User: How can a nanobody grip a mostly helical patch where charged and amide side chains surround a few hydrophobic ones? The target is a thioesterase from an unclassified Streptomyces.

Target: MDPQTAQKILVDNFAPWVLDLNLTVEEVGARHAVLRLPWDARLARDGGGMSGQAMMAAADTATVIAVSAARDAYGPMTTVQQSTSFQRPVVGADVLVDARVTKLGRRMAFAEITLTAEGADEPAARASTVYALLG

Starting nanobody: QVQLVESGGGLVQAGGSLRLSCAASGYIDSLRTVGWFRQAPGKEREGVAAMFVNIDLALYADSVKGRFTISRDKGKNTVYLQMDSLKPEDTATYYCAAGSTYRFTRGYDHWGQGTQVTVSS

Modelled complex:
Amino acid sequence: MDPQTAQKILVDNFAPWVLDLNLTVEEVGARHAVLRLPWDARLARDGGGMSGQAMMAAADTATVIAVSAARDAYGPMTTVQQSTSFQRPVVGADVLVDARVTKLGRRMAFAEITLTAEGADEPAARASTVYALLG
Amino acid sequence: QVQLVESGGGLVQAGGSLRLSCAASGYIDSLRTVGWFRQAPGKEREGVAAMFVNIDLALYADSVKGRFTISRDKGKNTVYLQMDSLKPEDTATYYCAAGSTYRFTRGYDHWGQGTQVTVSS
């Protein structure tokens, strides 16, 4: 699966409000994907930092792309669990969302996600996800 | 409201090139996507290429990837489709379309009249 194929999956299969995040697929590997969440003032909370909701939505979306890459196919799946720790604010910077499949079973997939402001040495947030594979 | 005008169609031999233009006017600030579709006689209309104008992202149908290039001129509100290495199978009416969502294959609310491209063997 290449980044253009993954981008088509994203733009044709997600809810319009998710698409309004303007996520782009930067990399796709055998068991991972890197998405870009661009900075947008609409995503800032009071205090000026990027909202946790935007980052959680980006992490969840990136998991779907990474799992699709690991399966070399897009199919029905649903989020079972996401846990996200917010460790540093993001202000005025794009976020690189690196999702890596840690376990791909017959009915479940597990992923780890780091969200890093572009130019930063340390992630701003980390997530883990569990997905049910429905077909 | 939103008007899309295609130009640049014509007759060309296989292996040749054409450049289609789509000029947009009117109430265009809400547009997110400008795309090209084509329809051959007796076939369903299919998506060819799309430009997501806020982020300058281009996507292509697999059948045209590497041969066709979508681009835009921000100053003229115009989107282009450069078609290289044309094949007889590319013969169709080509439509410019625009929508307010970031979709590749659907969600287009505005359509041009179409321009004919004929590729002879």
């Amino acid at each position: 699966m290449d980044p253009q194929t993954a981008q088509k999956i994203l733009v044709d299969n997600f809810a319009p409000w998710v698409l309004d995040l303007n996520l782009t697929v930067e990399e796709v590997g055998a068991r991972h994907a890197v998405l870009r969440l661009p900075w947008d003032a609409r995503l800032a909370r009071d205090g000026g930092g990027m909202s946790g909701q935007a980052m959680m939505a980006a992490a969840d979306t990136a998991t779907v792309i990474a799992v699709s890459a690991a399966r070399d196919a897009y199919g029905p799946m649903t989020t079972v669990q996401q846990s996200t720790s917010f460790q540093r604010p993001v202000v005025g910077a794009d976020v690189l969302v690196d999702a890596r499949v840690t376990k791909l079973g017959r009915r479940m997939a597990f992923a780890e996600i780091t969200l890093t402001a572009e130019g930063a040495d340390e992630p701003a947030a980390r997530a883990s996800t569990v997905y049910a594979l429905l077909g | 409201q939103v008007q899309l005008v295609e130009s640049g169609g014509g007759l060309v031999q296989a292996g040749g090139s054409l450049r289609l233009s789509c000029a947009a006017s009117g109430y265009i600030d809400s547009l997110r996507t400008v795309g090209w579709f084509r329809q051959a006689p007796g076939k369903e209309r299919e998506g060819v290429a799309a430009m997501f104008v806020n982020i300058d992202l281009a996507l292509y149908a697999d059948s045209v990837k590497g041969r066709f290039t979508i681009s835009r001129d921000k100053g003229k509100n115009t989107v282009y489709l450069q078609m290289d290495s044309l094949k007889p199978e590319d013969t169709a009416t080509y439509y410019c379309a625009a929508g307010s969502t970031y979709r590749f294959t659907r969600g287009y609310d505005h359509w041009g009249q179409g321009t004919q491209v004929t590729v002879s063997s």

Model: It has to cover the hydrophobic groups while giving partners to the polar ones it buries. Every structure and outcome here is computed, with no experimental check. Numbering is sequential along each chain, not an antibody scheme.

User: The binder's Y102, in CDR3, rests on target L19. What does Y102Q do?

Model: It gives a large predicted gain and becomes the current lead. Q102 hydrogen-bonds to target N22, so an amide probably suits this polar edge better than a bulky ring.

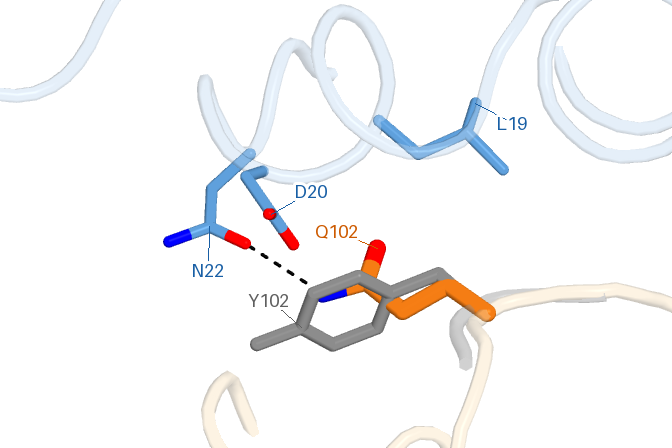
Y102Q near target L19, D20 and N22, with the old side chain gray, the new one orange and target residues blue. Here and below, any dashes link polar atoms that lie close in one sampled model; the text follows the consensus of the predictions, so the two can differ.

User: In CDR2, F52 touches target V11, and L59 touches Q4, Q7 and K8. CDR3's F104 lies against target K8, its backbone bonded to D12. What about F52L, L59G and F104V?

Model: The modelled interface deteriorates sharply and the pose changes. L52 and G59 only graze the target, while V104 meets its V11. Shrinking three hydrophobic side chains at once probably removes too much support.

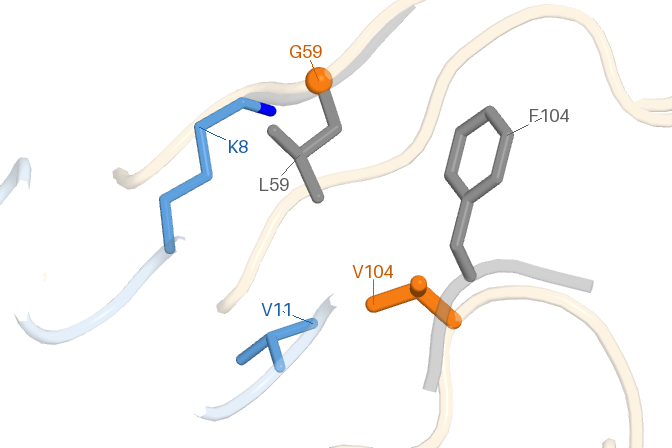
L59G and F104V near target K8 and V11, with the old binder laid onto the new pose.

User: CDR3's T101 grazes target P16, Q102 bonds to N22, and T105 touches and hydrogen-bonds to D12. How do T101I, Q102F and T105S fare?

Model: They score far below the lead. I101 settles on target P16 and S105 keeps the D12 bonds, but F102 lies against L19 and N22 without a hydrogen bond. That lost bond is a plausible cause, though not isolated.

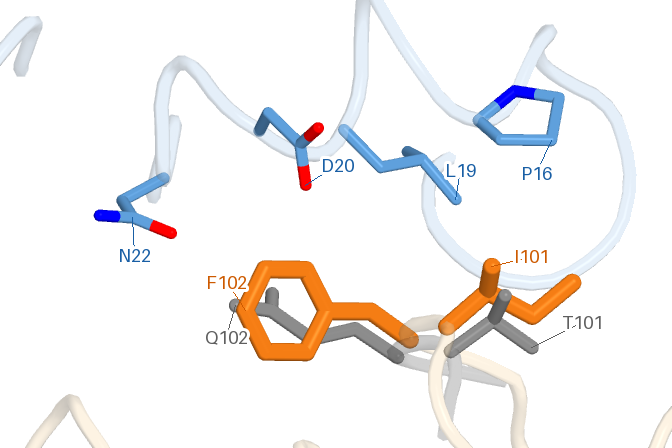
Q102F and T101I near target P16, L19 and N22.

User: And just F52L and T105S, at the contacts with target V11 and D12?

Model: This is a clear predicted gain, and both carry forward. L52 hardly reaches target V11, and S105 holds D12 through hydrogen bonds alone. Binder I55 adds target T24, and Q102 bonds to the L19 backbone. Smaller side chains may let the loops settle, but neither mutation can be credited separately.

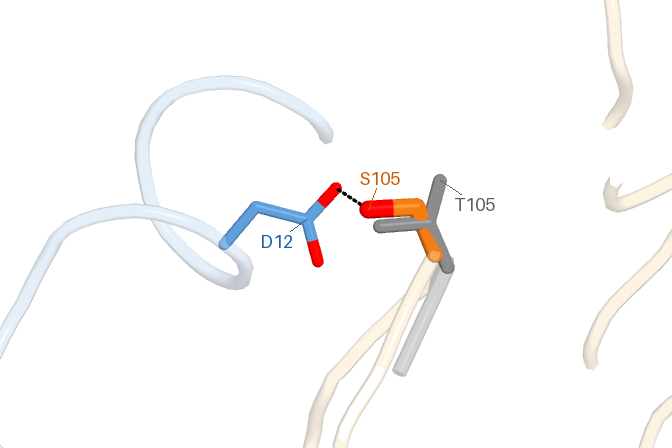
T105S beside target D12.

User: CDR2's I55 covers target N22 and T24, while Q102 bonds to L19 and N22. What about I55P with Q102Y?

Model: The pair brings a large predicted loss. P55 retains only target N22, and Y102 leans on L19 without either hydrogen bond. Both loops give up contacts, so either could be responsible.

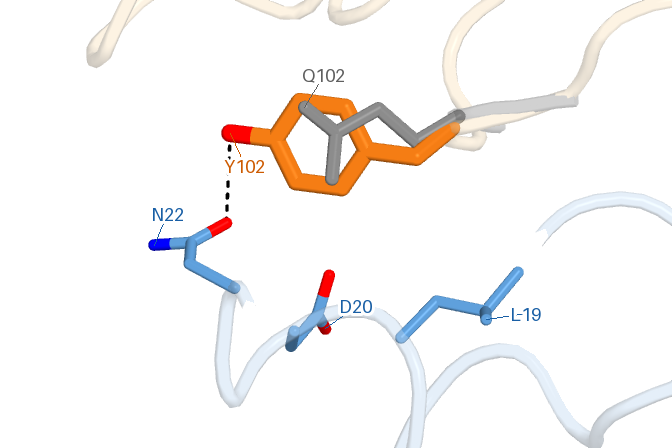
Q102Y near target L19, D20 and N22.

User: T101 now rests on target P16, and F104 still meets K8 and D12. What follows from T101R and F104Y?

Model: The variant scores far below the lead, with no reliable pose to read contacts from. Added charge beside a proline, or an extra hydroxyl near the helix, might fit poorly.

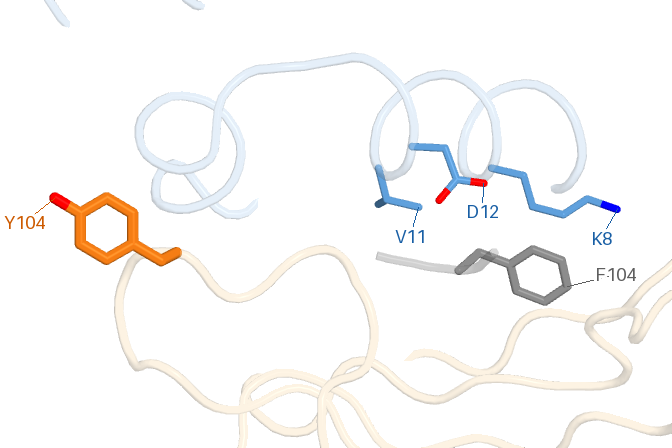
F104Y near target K8, V11 and D12, laid onto the lead's pose.

User: In CDR3, R103 touches target L19 and bonds to the backbone of V11, D12 and F14. R106 bonds to the D12 backbone, and T101 touches P16. What about T101N, R103K and R106I?

Model: They are predicted to weaken binding greatly. N101 keeps target P16, but K103 only brushes V11 and D12, and I106 touches D12 without bonding. Arginine can donate to several backbone carbonyls at once, and losing that network probably hurts.

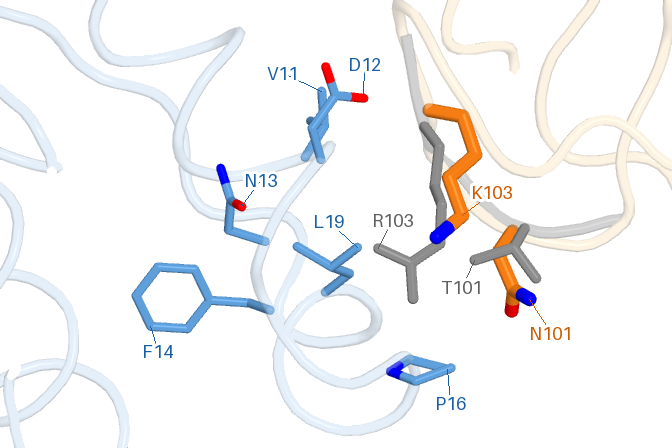
R103K and T101N near target V11, D12, F14 and P16.

User: What does I55T alone do, where isoleucine covers target N22 and T24?

Model: It gives a clear predicted loss. T55 keeps target N22 but loses T24, and new hydrogen bonds from binder N54 and Y60 do not compensate. Isoleucine's larger nonpolar surface seems useful here.

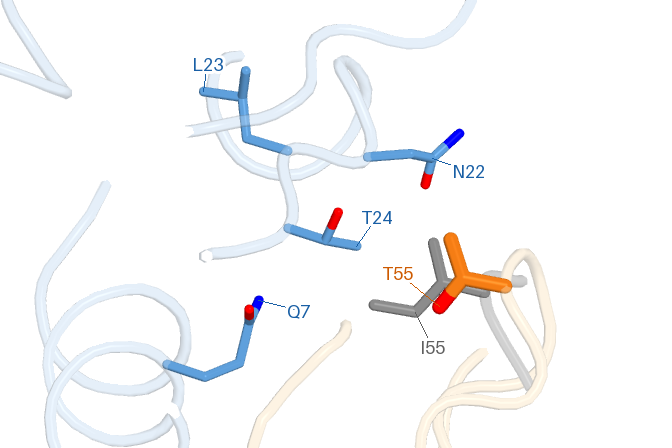
I55T near target N22 and T24.

User: And Q102Y alone, replacing the glutamine bonded to target L19 and N22?

Model: The modelled interface deteriorates severely, leaving no dependable pose. This mirrors the first variant and supports the inference that the position favors an amide over an aromatic ring.

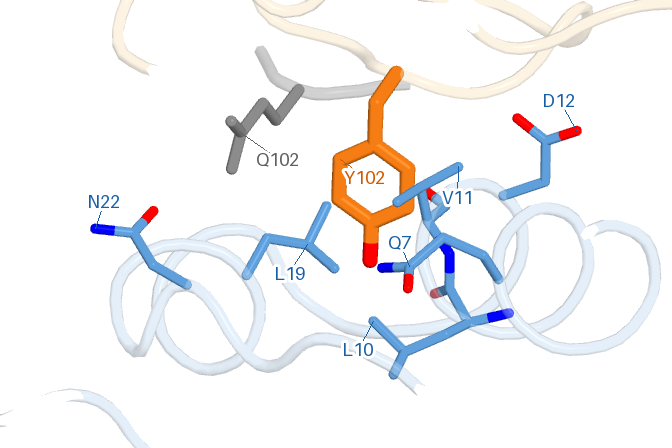
Q102Y near target V11, L19 and N22, laid onto the lead's pose.

User: In CDR2, L52 grazes target V11, L57 lies on Q7, and the A58 backbone bonds to Q4. How do L52Y, L57N and A58S fare?

Model: They fall far below the lead, and the binder's placement is uncertain. Making this face more polar may spoil its fit against the helix.

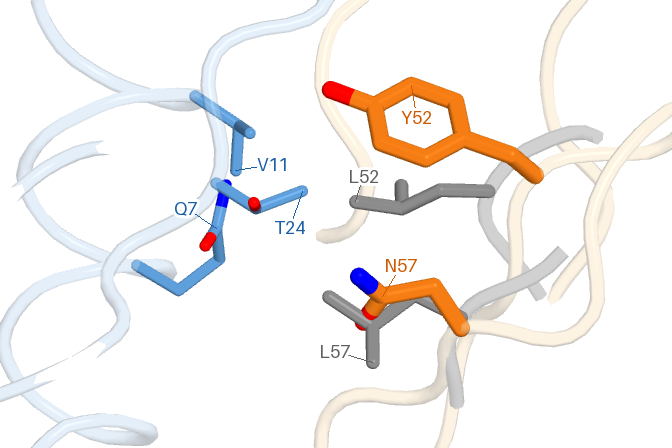
L52Y and L57N near target Q7 and V11, laid onto the lead's pose.

User: CDR2's N54 brushes target N22, I55 covers N22 and T24, and L59 spans Q4, Q7 and K8. What about N54S, I55E and L59K?

Model: The predicted loss is large, again without a trustworthy pose. Charges replace two hydrophobic contacts, and K59 might repel target K8.

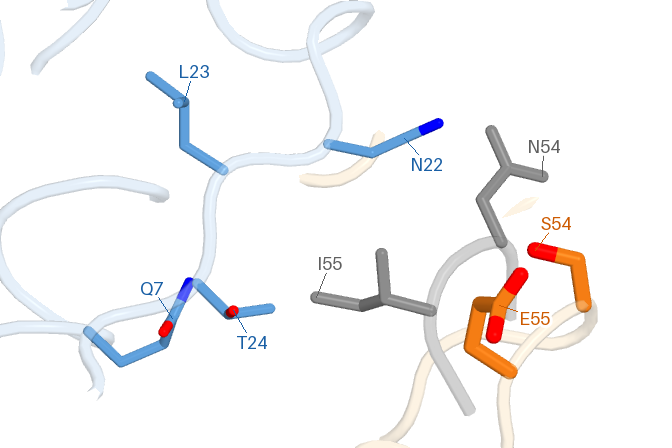
I55E and N54S near target N22 and T24, laid onto the lead's pose.

User: CDR3's G99 has no lasting contact, T101 touches target P16, and R106 bonds to the D12 backbone. What do G99S, T101I and R106K do?

Model: The modelled interface clearly improves, and all three join the lead. S99 makes no consistent contact, I101 sits on target P16, and K106 keeps the backbone bond while also lying against D12. Binder N54 and Y60 gain bonds to target N22 and Q4, whereas Q102 and R103 lose theirs to L19 and F14, and I55 leaves T24. Isoleucine plausibly suits proline's nonpolar ring, but these mixed changes single out no cause.

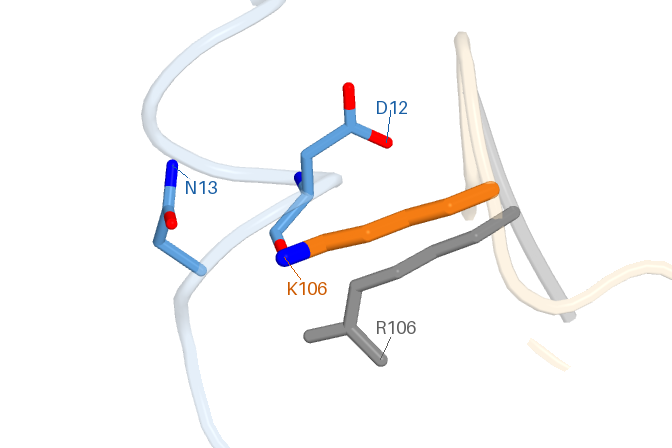
R106K near target D12 and N13.

User: With N54 bonded to target N22, L57 on Q7 and L59 across Q4, Q7 and K8, what about N54D, L57P and L59G?

Model: The variant scores far below the lead and finds no convincing pose. Both leucine contacts are stripped away, and proline and glycine may also distort the strand.

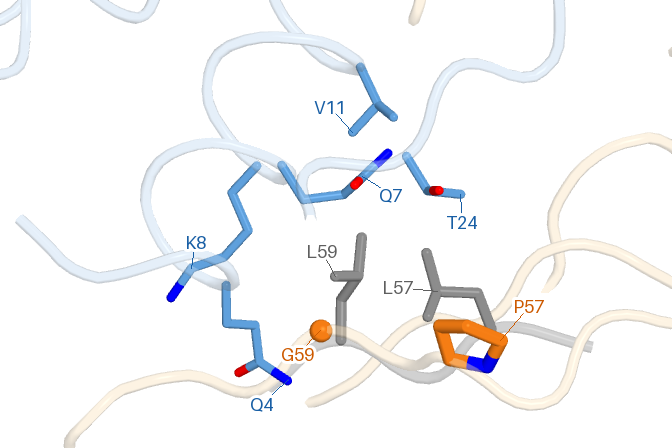
L59G and L57P near target Q4, Q7 and K8, laid onto the lead's pose.

User: And N54Y, L59R and F104I, replacing the bond to target N22 and the two hydrophobic side chains against K8?

Model: These are predicted to weaken binding sharply, with the pose unresolved. Arginine may be unwelcome beside target K8, and isoleucine may cover its hydrocarbon stem less well than phenylalanine.

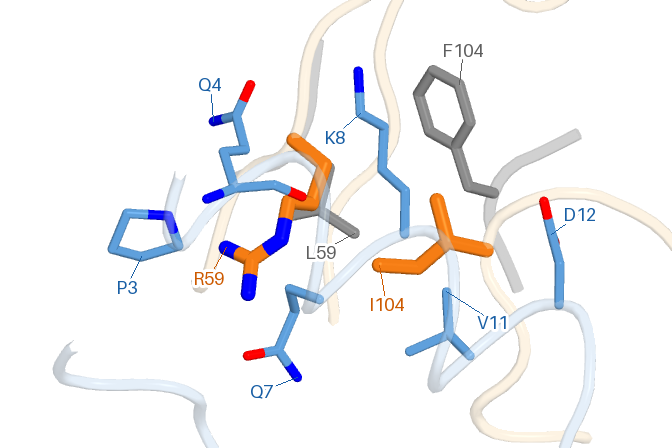
L59R and F104I near target Q4, K8 and D12, laid onto the lead's pose.

User: L57 rests on target Q7, R103 bonds to the V11 backbone, and F104 meets K8 and D12. What about L57N, R103G and F104Y?

Model: The result is a large predicted loss. Y104 preserves the phenylalanine's contacts, but N57 and G103 scarcely reach the target, and binder N54 and A58 lose their hydrogen bonds. That points tentatively to positions 57 and 103.

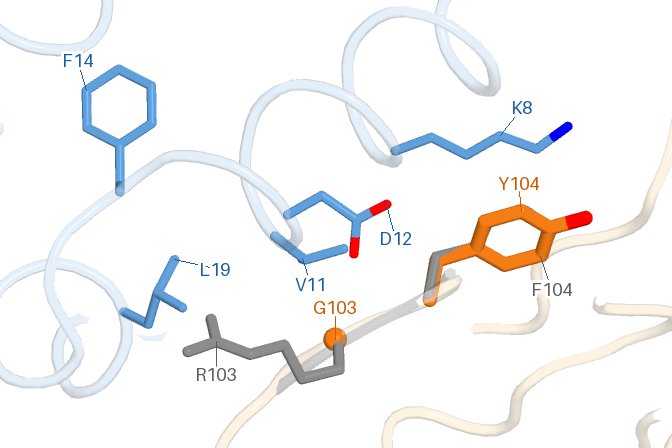
F104Y and R103G near target K8, V11 and D12.

User: Which design comes out best, and what does this target want?

Model: The best carries F52L, G99S, T101I, Y102Q, T105S and R106K. It scores far above the start, with a confidently predicted interface.

Final nanobody: QVQLVESGGGLVQAGGSLRLSCAASGYIDSLRTVGWFRQAPGKEREGVAAMLVNIDLALYADSVKGRFTISRDKGKNTVYLQMDSLKPEDTATYYCAASSIQRFSKGYDHWGQGTQVTVSS

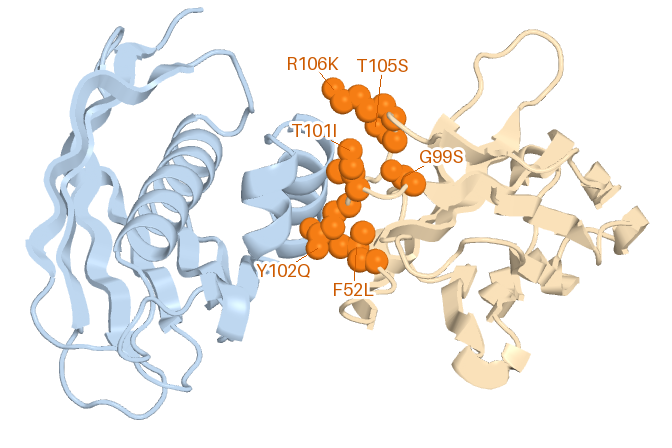
The final complex, with the target pale blue, the binder pale orange and side chains that differ from the start as orange spheres.

The predictions favor glutamine at binder position 102, bonding to target N22, and isoleucine at 55 beside it; single mutations support both. Combined mutations suggest keeping hydrophobic L57, L59 and F104 against target Q4, Q7 and K8, with I101 on P16. They also favor hydrogen-bond donors in CDR3: R103 for the target's V11 backbone, and S105 and K106 for D12. Framework D62 and K65 form salt bridges with target K8 and D2, though neither is varied.

The predictions disfavor aromatic rings at 102 and, less certainly, losing arginine at 103 or replacing the hydrophobic side chains at 55, 57 and 59 with polar, charged or backbone-altering residues.